Target: PadR family transcriptional regulator, from Archaea.

Target sequence: MTNEKNRFCKSPDCCNMKGMLQFLIMFILSKEPMNGSQIADEIGRRRGDKPTPGTIYPALKELSKKHIINSTEEGKQKIYSLTDLGKEGLVECKAWFKQVFGDILQ

Starting binder, 85 residues: SVEALMREVKRLFNRLKELMDNPDLREVRRLKRRLKRVDRKLRRAKDRSPRIRLYLFIVGWMLAFIDMLEEEAEEAEEAAEEAAQ

Here is the predicted structure of the unmutated complex.
Amino acid sequence: MTNEKNRFCKSPDCCNMKGMLQFLIMFILSKEPMNGSQIADEIGRRRGDKPTPGTIYPALKELSKKHIINSTEEGKQKIYSLTDLGKEGLVECKAWFKQVFGDILQ
Amino acid sequence: SVEALMREVKRLFNRLKELMDNPDLREVRRLKRRLKRVDRKLRRAKDRSPRIRLYLFIVGWMLAFIDMLEEEAEEAEEAAEEAAQ
């Protein structure tokens, strides 16, 4: 898939409840690589409501399938990192947020 | 009132959009405090209509973006301080 074909923030699906979790994961990983438990802890610290394993790991799997994040193994843990495509996606998500919620709040 | 809270959400959203284009750490932190206050007031409102739920959802997204914006503004201030030395 080329960069043009892998655009992931073209639709409202990016900013539903599932999309908000994915955005938070991408943002957290833009700062440094982390394992799934660390990502969940950081989301909890920021939002006050830590996602369960049944919520976060499916989101991580979906982001990996979309090539938004990569994983490497360090011992028994998977360490996730944000790809260049994922960094582009954060930029697109900011633009989408301004447009969609601007329309809703009119 | 609930109507006043909804108007405040619109004002805060417009301010957030401006700060996304030109971040300023003091203004971002001020906006974050105002968002948290509005969030608390909406959560305590006795009106449980779908409209309140929609506004809580919107404020949740705004809080997520303000966290990112705060870190970007911190980085911008650090860069400006280095350039001034």

Everything below about structure or binding is a prediction, reached by having a model build each interface and then scoring it; none of it was measured.

### Mutant 1: lysine 10 to methionine

This change in binder helix 1, made to the starting design (the first current lead), was predicted to impair binding, so the lead stayed as it was. Lys10 sat at the edge of the interface, only grazing the target's Leu105 and Gln106. The methionine version gave no reliable pose, so its contacts can't be read. Contacts that light don't explain the loss.

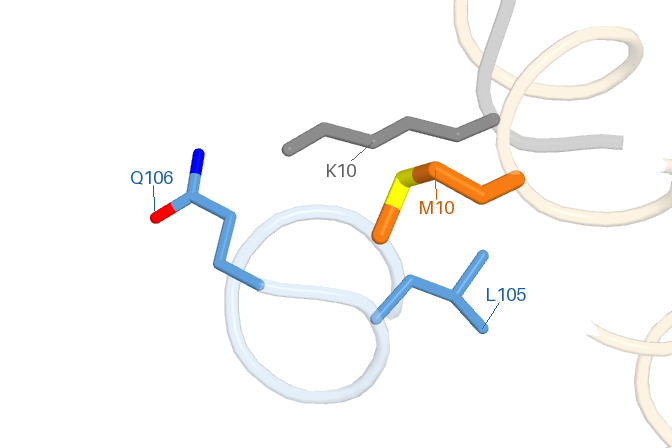
Close-up of lysine 10 to methionine, with the old side chain in gray, the new one in orange, and the target's Leu105 and Gln106 in blue. In every panel, a dashed line is a polar contact in that particular model; the description keeps to bonds found in a majority of the models.

### Mutant 2: alanine 64 to glutamate, methionine 68 to isoleucine

Together, these two changes in helix 3 were predicted to impair binding, and the lead was kept. Ala64 had been touching the target's Phe23, while Met68 lay against Phe23, Phe27 and Lys94. The model was unsure how the double mutant docks. One likely problem is the charged glutamate, placed where a small nonpolar side chain had met an aromatic ring. The pair was never split, so the isoleucine could share the blame.

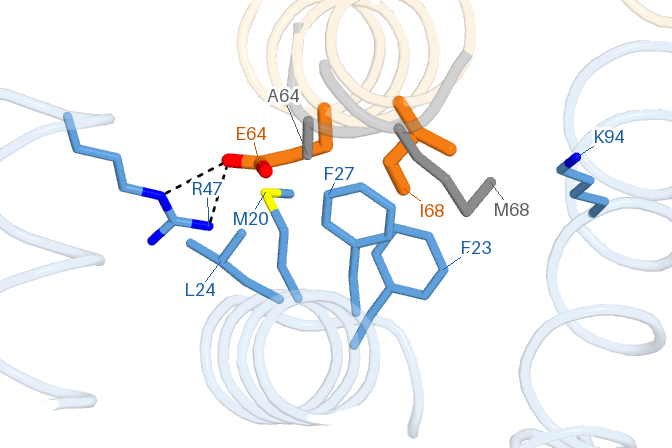
Close-up of alanine 64 to glutamate and methionine 68 to isoleucine, with the target's Met20, Phe23, Leu24, Phe27, Arg47 and Lys94.

### Mutant 3: phenylalanine 13 to alanine, lysine 17 to arginine

This pair in helix 1 was predicted to impair binding by a large margin, so it was dropped. In the lead, Phe13 reached five target residues: Phe97, Lys98, Phe101, Gly102 and Leu105. Lys17 touched only Lys98. No trustworthy pose came back for the mutant. Alanine is far smaller than phenylalanine and has no ring, so it probably left much of that patch uncovered, though the arginine's part is unknown.

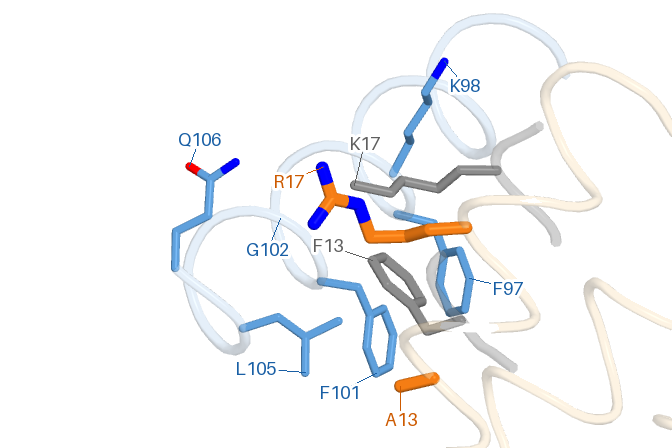
Close-up of phenylalanine 13 to alanine and lysine 17 to arginine, with the target's Phe97, Lys98, Phe101, Gly102, Leu105 and Gln106.

### Mutant 4: tryptophan 61 to valine

This single change in helix 3 was predicted to impair binding, and the current lead didn't move. Trp61 was the broadest contact in the design, touching the target's Cys15, Gly19, Met20, Phe23, Phe97 and Phe101. The valine version had no dependable pose. Valine is much smaller and not aromatic, so it probably couldn't cover the same ground.

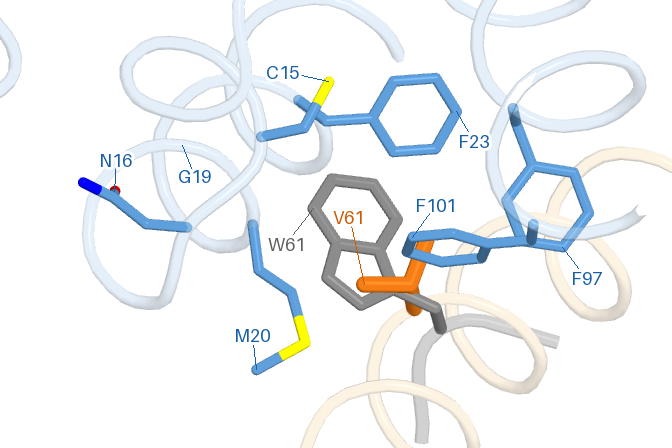
Close-up of tryptophan 61 to valine, with the target's Cys15, Asn16, Gly19, Met20, Phe23, Phe97 and Phe101.

### Mutant 5: phenylalanine 13 to proline, glutamate 72 to asparagine

Binding was predicted to be badly impaired by this pair, and the lead carried on unchanged. Phe13 had its five contacts along the target's Phe97 to Leu105 stretch, and Glu72, in helix 3, formed a salt bridge with the target's Lys94. The mutant's pose was too uncertain to interpret. Proline fits poorly inside a helix, so it may have disturbed helix 1 as well as removing the ring. Asparagine also gives up the negative charge facing Lys94, and the two effects can't be separated.

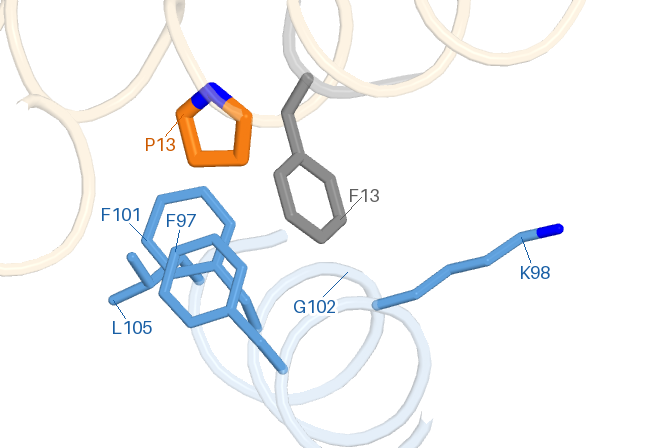
Close-up of phenylalanine 13 to proline, with the target's Phe97, Lys98, Phe101, Gly102 and Leu105.

### Mutant 6: leucine 16 to lysine

On its own, this helix 1 change was predicted to impair binding severely, so it was not kept. Leu16 had a single partner, the target's Phe97. The lysine version produced no pose to rely on. The likely reason is polarity: a charged side chain is a poor replacement for a greasy one against an aromatic ring.

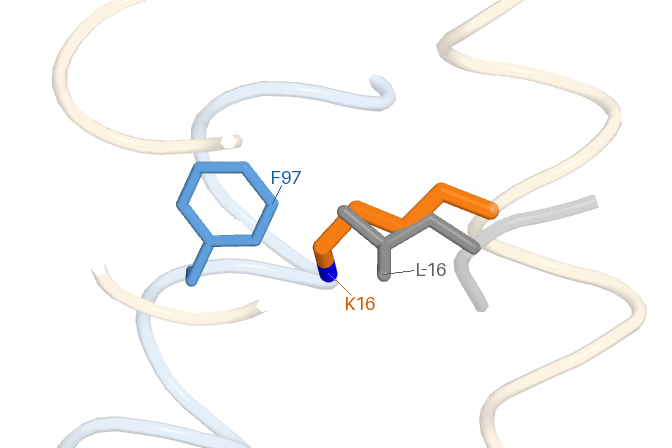
Close-up of leucine 16 to lysine, with the target's Phe97.

### Mutant 7: leucine 16 to tryptophan, lysine 17 to glutamate

This pair was predicted to leave binding about where it was, so the current lead stayed. Here the pose was readable. Trp16 kept the target's Phe97 and added Lys98, Glu17 still touched Lys98, and the binder's Asp67 gained a salt bridge with the target's Arg46. Against that, Phe13 lost Lys98, Met20 lost Phe97 and Trp61 lost Phe101. The gains and losses may simply have offset each other.

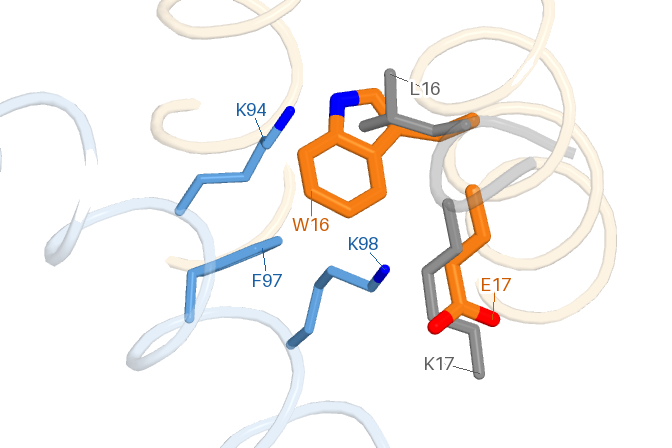
Close-up of leucine 16 to tryptophan and lysine 17 to glutamate, with the target's Lys94, Phe97 and Lys98.

### Mutant 8: lysine 17 to arginine, phenylalanine 57 to tryptophan, methionine 62 to leucine, glutamate 75 to arginine

The four changes together were predicted to impair binding, and the lead was retained. Before them, Lys17 touched the target's Lys98, Phe57 lay on Asn16, Met17 and Phe101, Met62 met Phe97, and Glu75 made a salt bridge with Lys31. None of the new contacts could be read with confidence. Arginine at 75 puts a positive charge where a negative one had faced a lysine, which is a plausible cause of trouble, but nothing here isolates it.

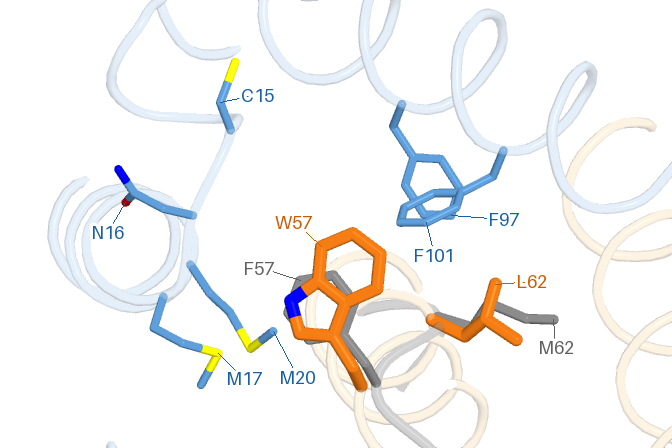
Close-up of phenylalanine 57 to tryptophan and methionine 62 to leucine, with the target's Cys15, Asn16, Met17, Met20, Phe97 and Phe101.

### Mutant 9: alanine 64 to valine, phenylalanine 65 to methionine

This helix 3 pair was predicted to improve binding, and it became the current lead. Ala64 had touched only the target's Phe23; Val64 reached Met20, Phe23 and Leu24. Met65 held on to Phe23, Cys93 and Phe97 but lost the old phenylalanine's contact with Lys94, which the binder's Met20 picked up. The larger nonpolar side chain at 64 probably filled space that alanine left open. The changes weren't tested apart, so the credit stays with the pair.

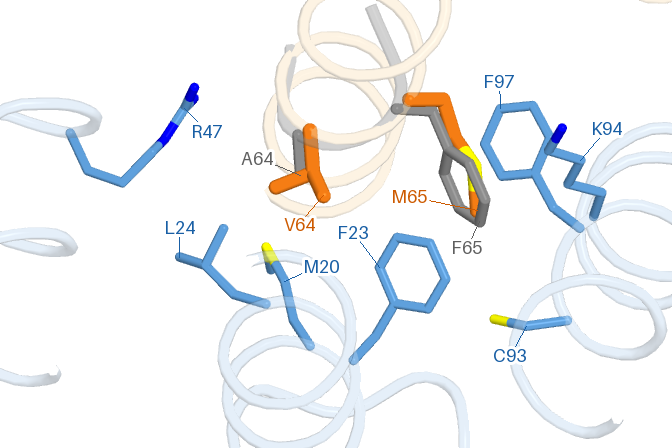
Close-up of phenylalanine 65 to methionine and alanine 64 to valine, with the target's Met20, Phe23, Leu24, Arg47, Cys93, Lys94 and Phe97.

### Mutant 10: phenylalanine 57 to valine

This change was predicted to make little difference to binding, so the lead from mutant 9 stood. In that lead Phe57 touched the target's Cys15, Asn16, Met17, Met20 and Phe101, and the smaller Val57 kept only Asn16 and Met17. Elsewhere, the binder's Asp67 gained contact with Phe27 and Met68 with Leu90. Those new contacts may have made up for the lost ones.

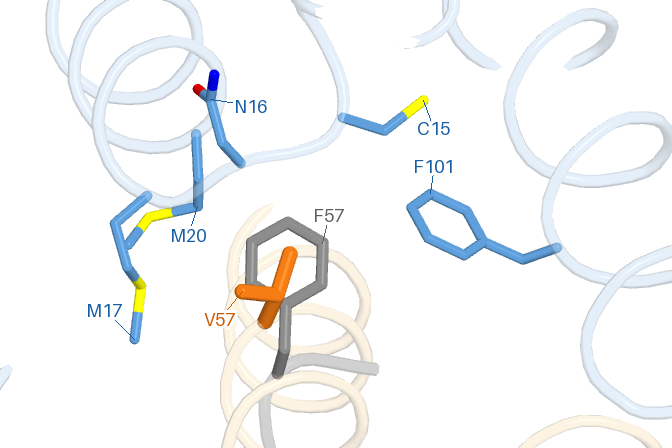
Close-up of phenylalanine 57 to valine, with the target's Cys15, Asn16, Met17, Met20 and Phe101.

### Mutant 11: phenylalanine 13 to leucine

By itself, this change was predicted to impair binding by a wide margin, and the lead was left alone. Phe13 still had its five partners: the target's Phe97, Lys98, Phe101, Gly102 and Leu105. The leucine version had no pose firm enough to compare. Leucine is nonpolar too, so greasiness alone doesn't seem to be enough here; the aromatic ring's size and shape probably matter.

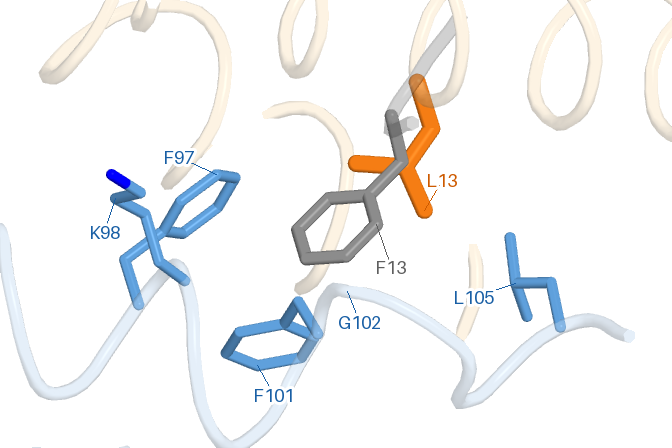
Close-up of phenylalanine 13 to leucine, with the target's Phe97, Lys98, Phe101, Gly102 and Leu105.

### Mutant 12: phenylalanine 57 to tyrosine, isoleucine 58 to leucine, methionine 65 to lysine, glutamate 71 to isoleucine

This set of four was predicted to impair binding heavily, so none of it was carried forward. In the lead, Phe57 covered its five residues, Ile58 touched the target's Phe101 and Leu105, Met65 lay on Phe23, Cys93 and Phe97, and Glu71 touched Phe27 while forming salt bridges with Lys31 and Arg46. The mutant's placement was unclear. Charge is the likeliest issue: the set adds a lysine and removes a glutamate opposite a target surface rich in lysine and arginine. No single change can be singled out.

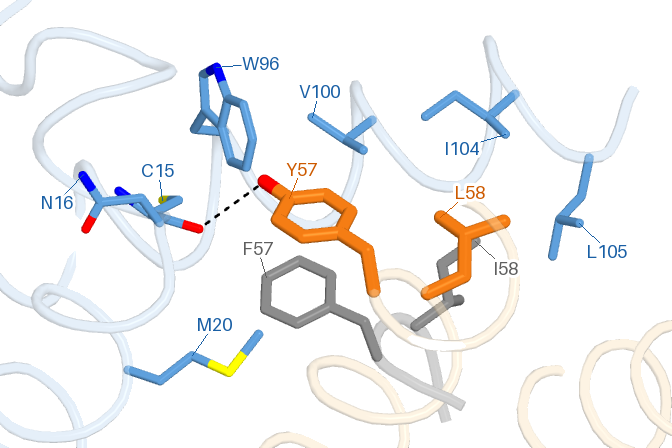
Close-up of phenylalanine 57 to tyrosine and isoleucine 58 to leucine, with the target's Cys15, Asn16, Met20, Trp96, Val100, Ile104 and Leu105.

### Mutant 13: methionine 68 to serine

This single change was predicted to improve binding, making it the new current lead. Met68 had touched the target's Phe23, Phe27 and Lys94. Ser68 kept both phenylalanines and gave up Lys94, but the binder's Met65 took up Lys94 and Glu72 added contact with Phe27. A smaller side chain may have given those neighbors room to get closer.

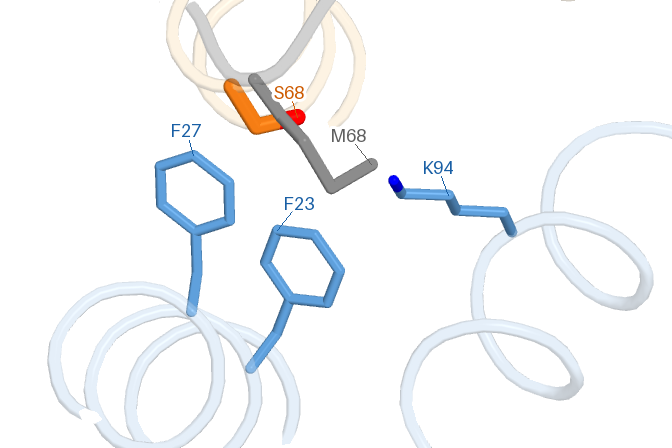
Close-up of methionine 68 to serine, with the target's Phe23, Phe27 and Lys94.

### Mutant 14: lysine 10 to arginine

This change was predicted to have almost no effect on binding, so the serine 68 design remained the lead. Lys10 touched the target's Leu105; the Arg10 side chain instead hydrogen-bonded to that residue's backbone. The binder's Val64 also gained contact with Met20. Arginine keeps lysine's positive charge and similar length, which may be why so little changed.

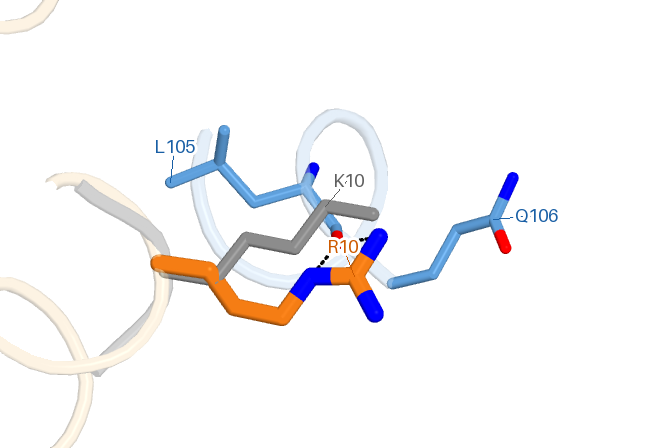
Close-up of lysine 10 to arginine, with the target's Leu105 and Gln106.

### Mutant 15: phenylalanine 13 to leucine, leucine 16 to lysine, leucine 63 to methionine, glutamate 71 to valine

The combination was predicted to impair binding greatly, and the lead was unchanged. Phe13 and Leu16 were on their usual partners, Leu63 only brushed the target's Arg47, and Glu71 touched Phe27 and bridged to Arg46. No usable pose emerged. The first two changes had each done great predicted harm alone in earlier leads, so they probably account for much of this; the other two remain untested separately.

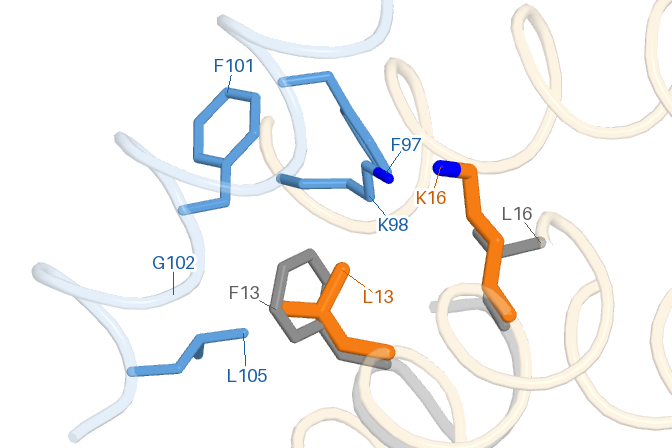
Phenylalanine 13 to leucine and leucine 16 to lysine, laid onto the earlier design's pose, with the target's Phe97, Lys98, Phe101, Gly102 and Leu105.

### Mutant 16: phenylalanine 13 to leucine, leucine 63 to glutamate

This pair was also predicted to impair binding strongly, and the lead held. Phe13 was again giving up a five-residue contact, whereas Leu63 had little more than a glancing touch on the target's Arg47. The new pose couldn't be trusted. Since leucine at 13 had a similarly large effect alone, it is the likelier cause, and the glutamate's effect stays hidden.

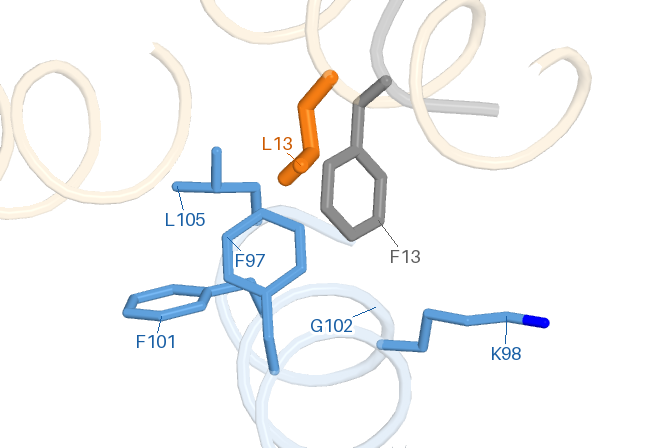
Close-up of phenylalanine 13 to leucine, with the target's Phe97, Lys98, Phe101, Gly102 and Leu105.

### Mutant 17: lysine 10 to arginine, leucine 35 to isoleucine, glycine 60 to glutamate, leucine 63 to glycine

These four changes were predicted to improve binding, and the mutant took over as the current lead. Arg10 stayed on the target's Leu105. Residue 35, in helix 2, had no steady target contact before or after, and residue 63 still only skimmed Arg47. Glu60 lay against Met20, which glycine had hardly reached, and its backbone hydrogen-bonded to Arg47. Val64 gained Met20, while Trp61 lost Cys93 and Met62 lost Phe97. The side chain added at 60 may have helped, but only the arginine had been tried alone, with almost no effect, so the gain can't be assigned.

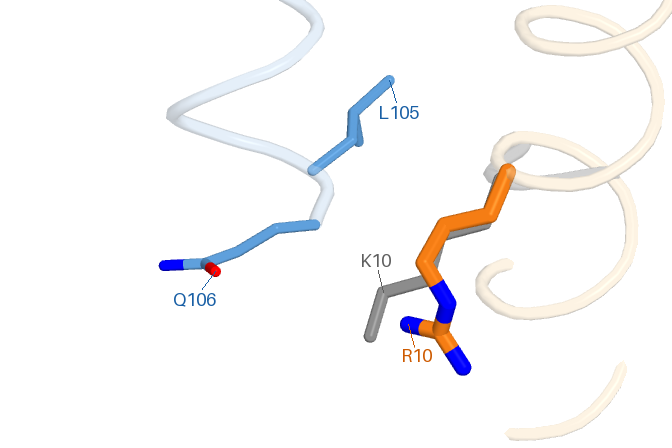
Close-up of lysine 10 to arginine, with the target's Leu105 and Gln106.

### Where it ended up

The last mutant was the best overall, with a predicted improvement over the starting design that was large. It carries seven changes: arginine 10, isoleucine 35, glutamate 60, glycine 63, valine 64, methionine 65 and serine 68.

Final sequence: SVEALMREVRRLFNRLKELMDNPDLREVRRLKRRIKRVDRKLRRAKDRSPRIRLYLFIVEWMGVMIDSLEEEAEEAEEAAEEAAQ

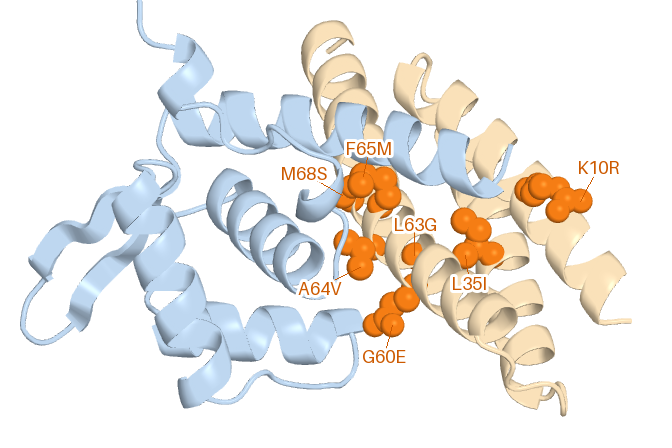
The whole final complex, with the target in pale blue, the binder in pale orange, and the side chains that differ from the start as orange spheres.

### What this target wants from a binder

The predictions favor a nonpolar, partly aromatic core facing the target's Met20, Phe23, Phe97, Phe101 and Leu105. Keep phenylalanine at 13: leucine was very costly alone, and alanine and proline sat in pairs that did as badly. Keep 16 nonpolar; lysine failed there, while tryptophan was tolerated alongside glutamate 17. Keep tryptophan at 61, since valine lost ground. Position 57 is more forgiving, as valine changed little.

Around Phe23, fit matters more than bulk. Serine at 68 helped alone. Valine at 64 and methionine at 65 helped as a pair, whereas glutamate at 64 and lysine at 65 appeared only in mutants that lost.

At the rim, the predictions favor acids opposite the target's bases: Asp21 by Lys98, Asp67 by Arg47, Glu71 by Arg46, Glu72 by Lys94 and Glu75 by Lys31. Neutral or positive replacements at 71, 72 and 75 all came in losing combinations, so that advice is reasonable but not isolated. At 10, keep lysine or arginine rather than methionine. Glutamate at 60 looks promising, though it was tested only in company.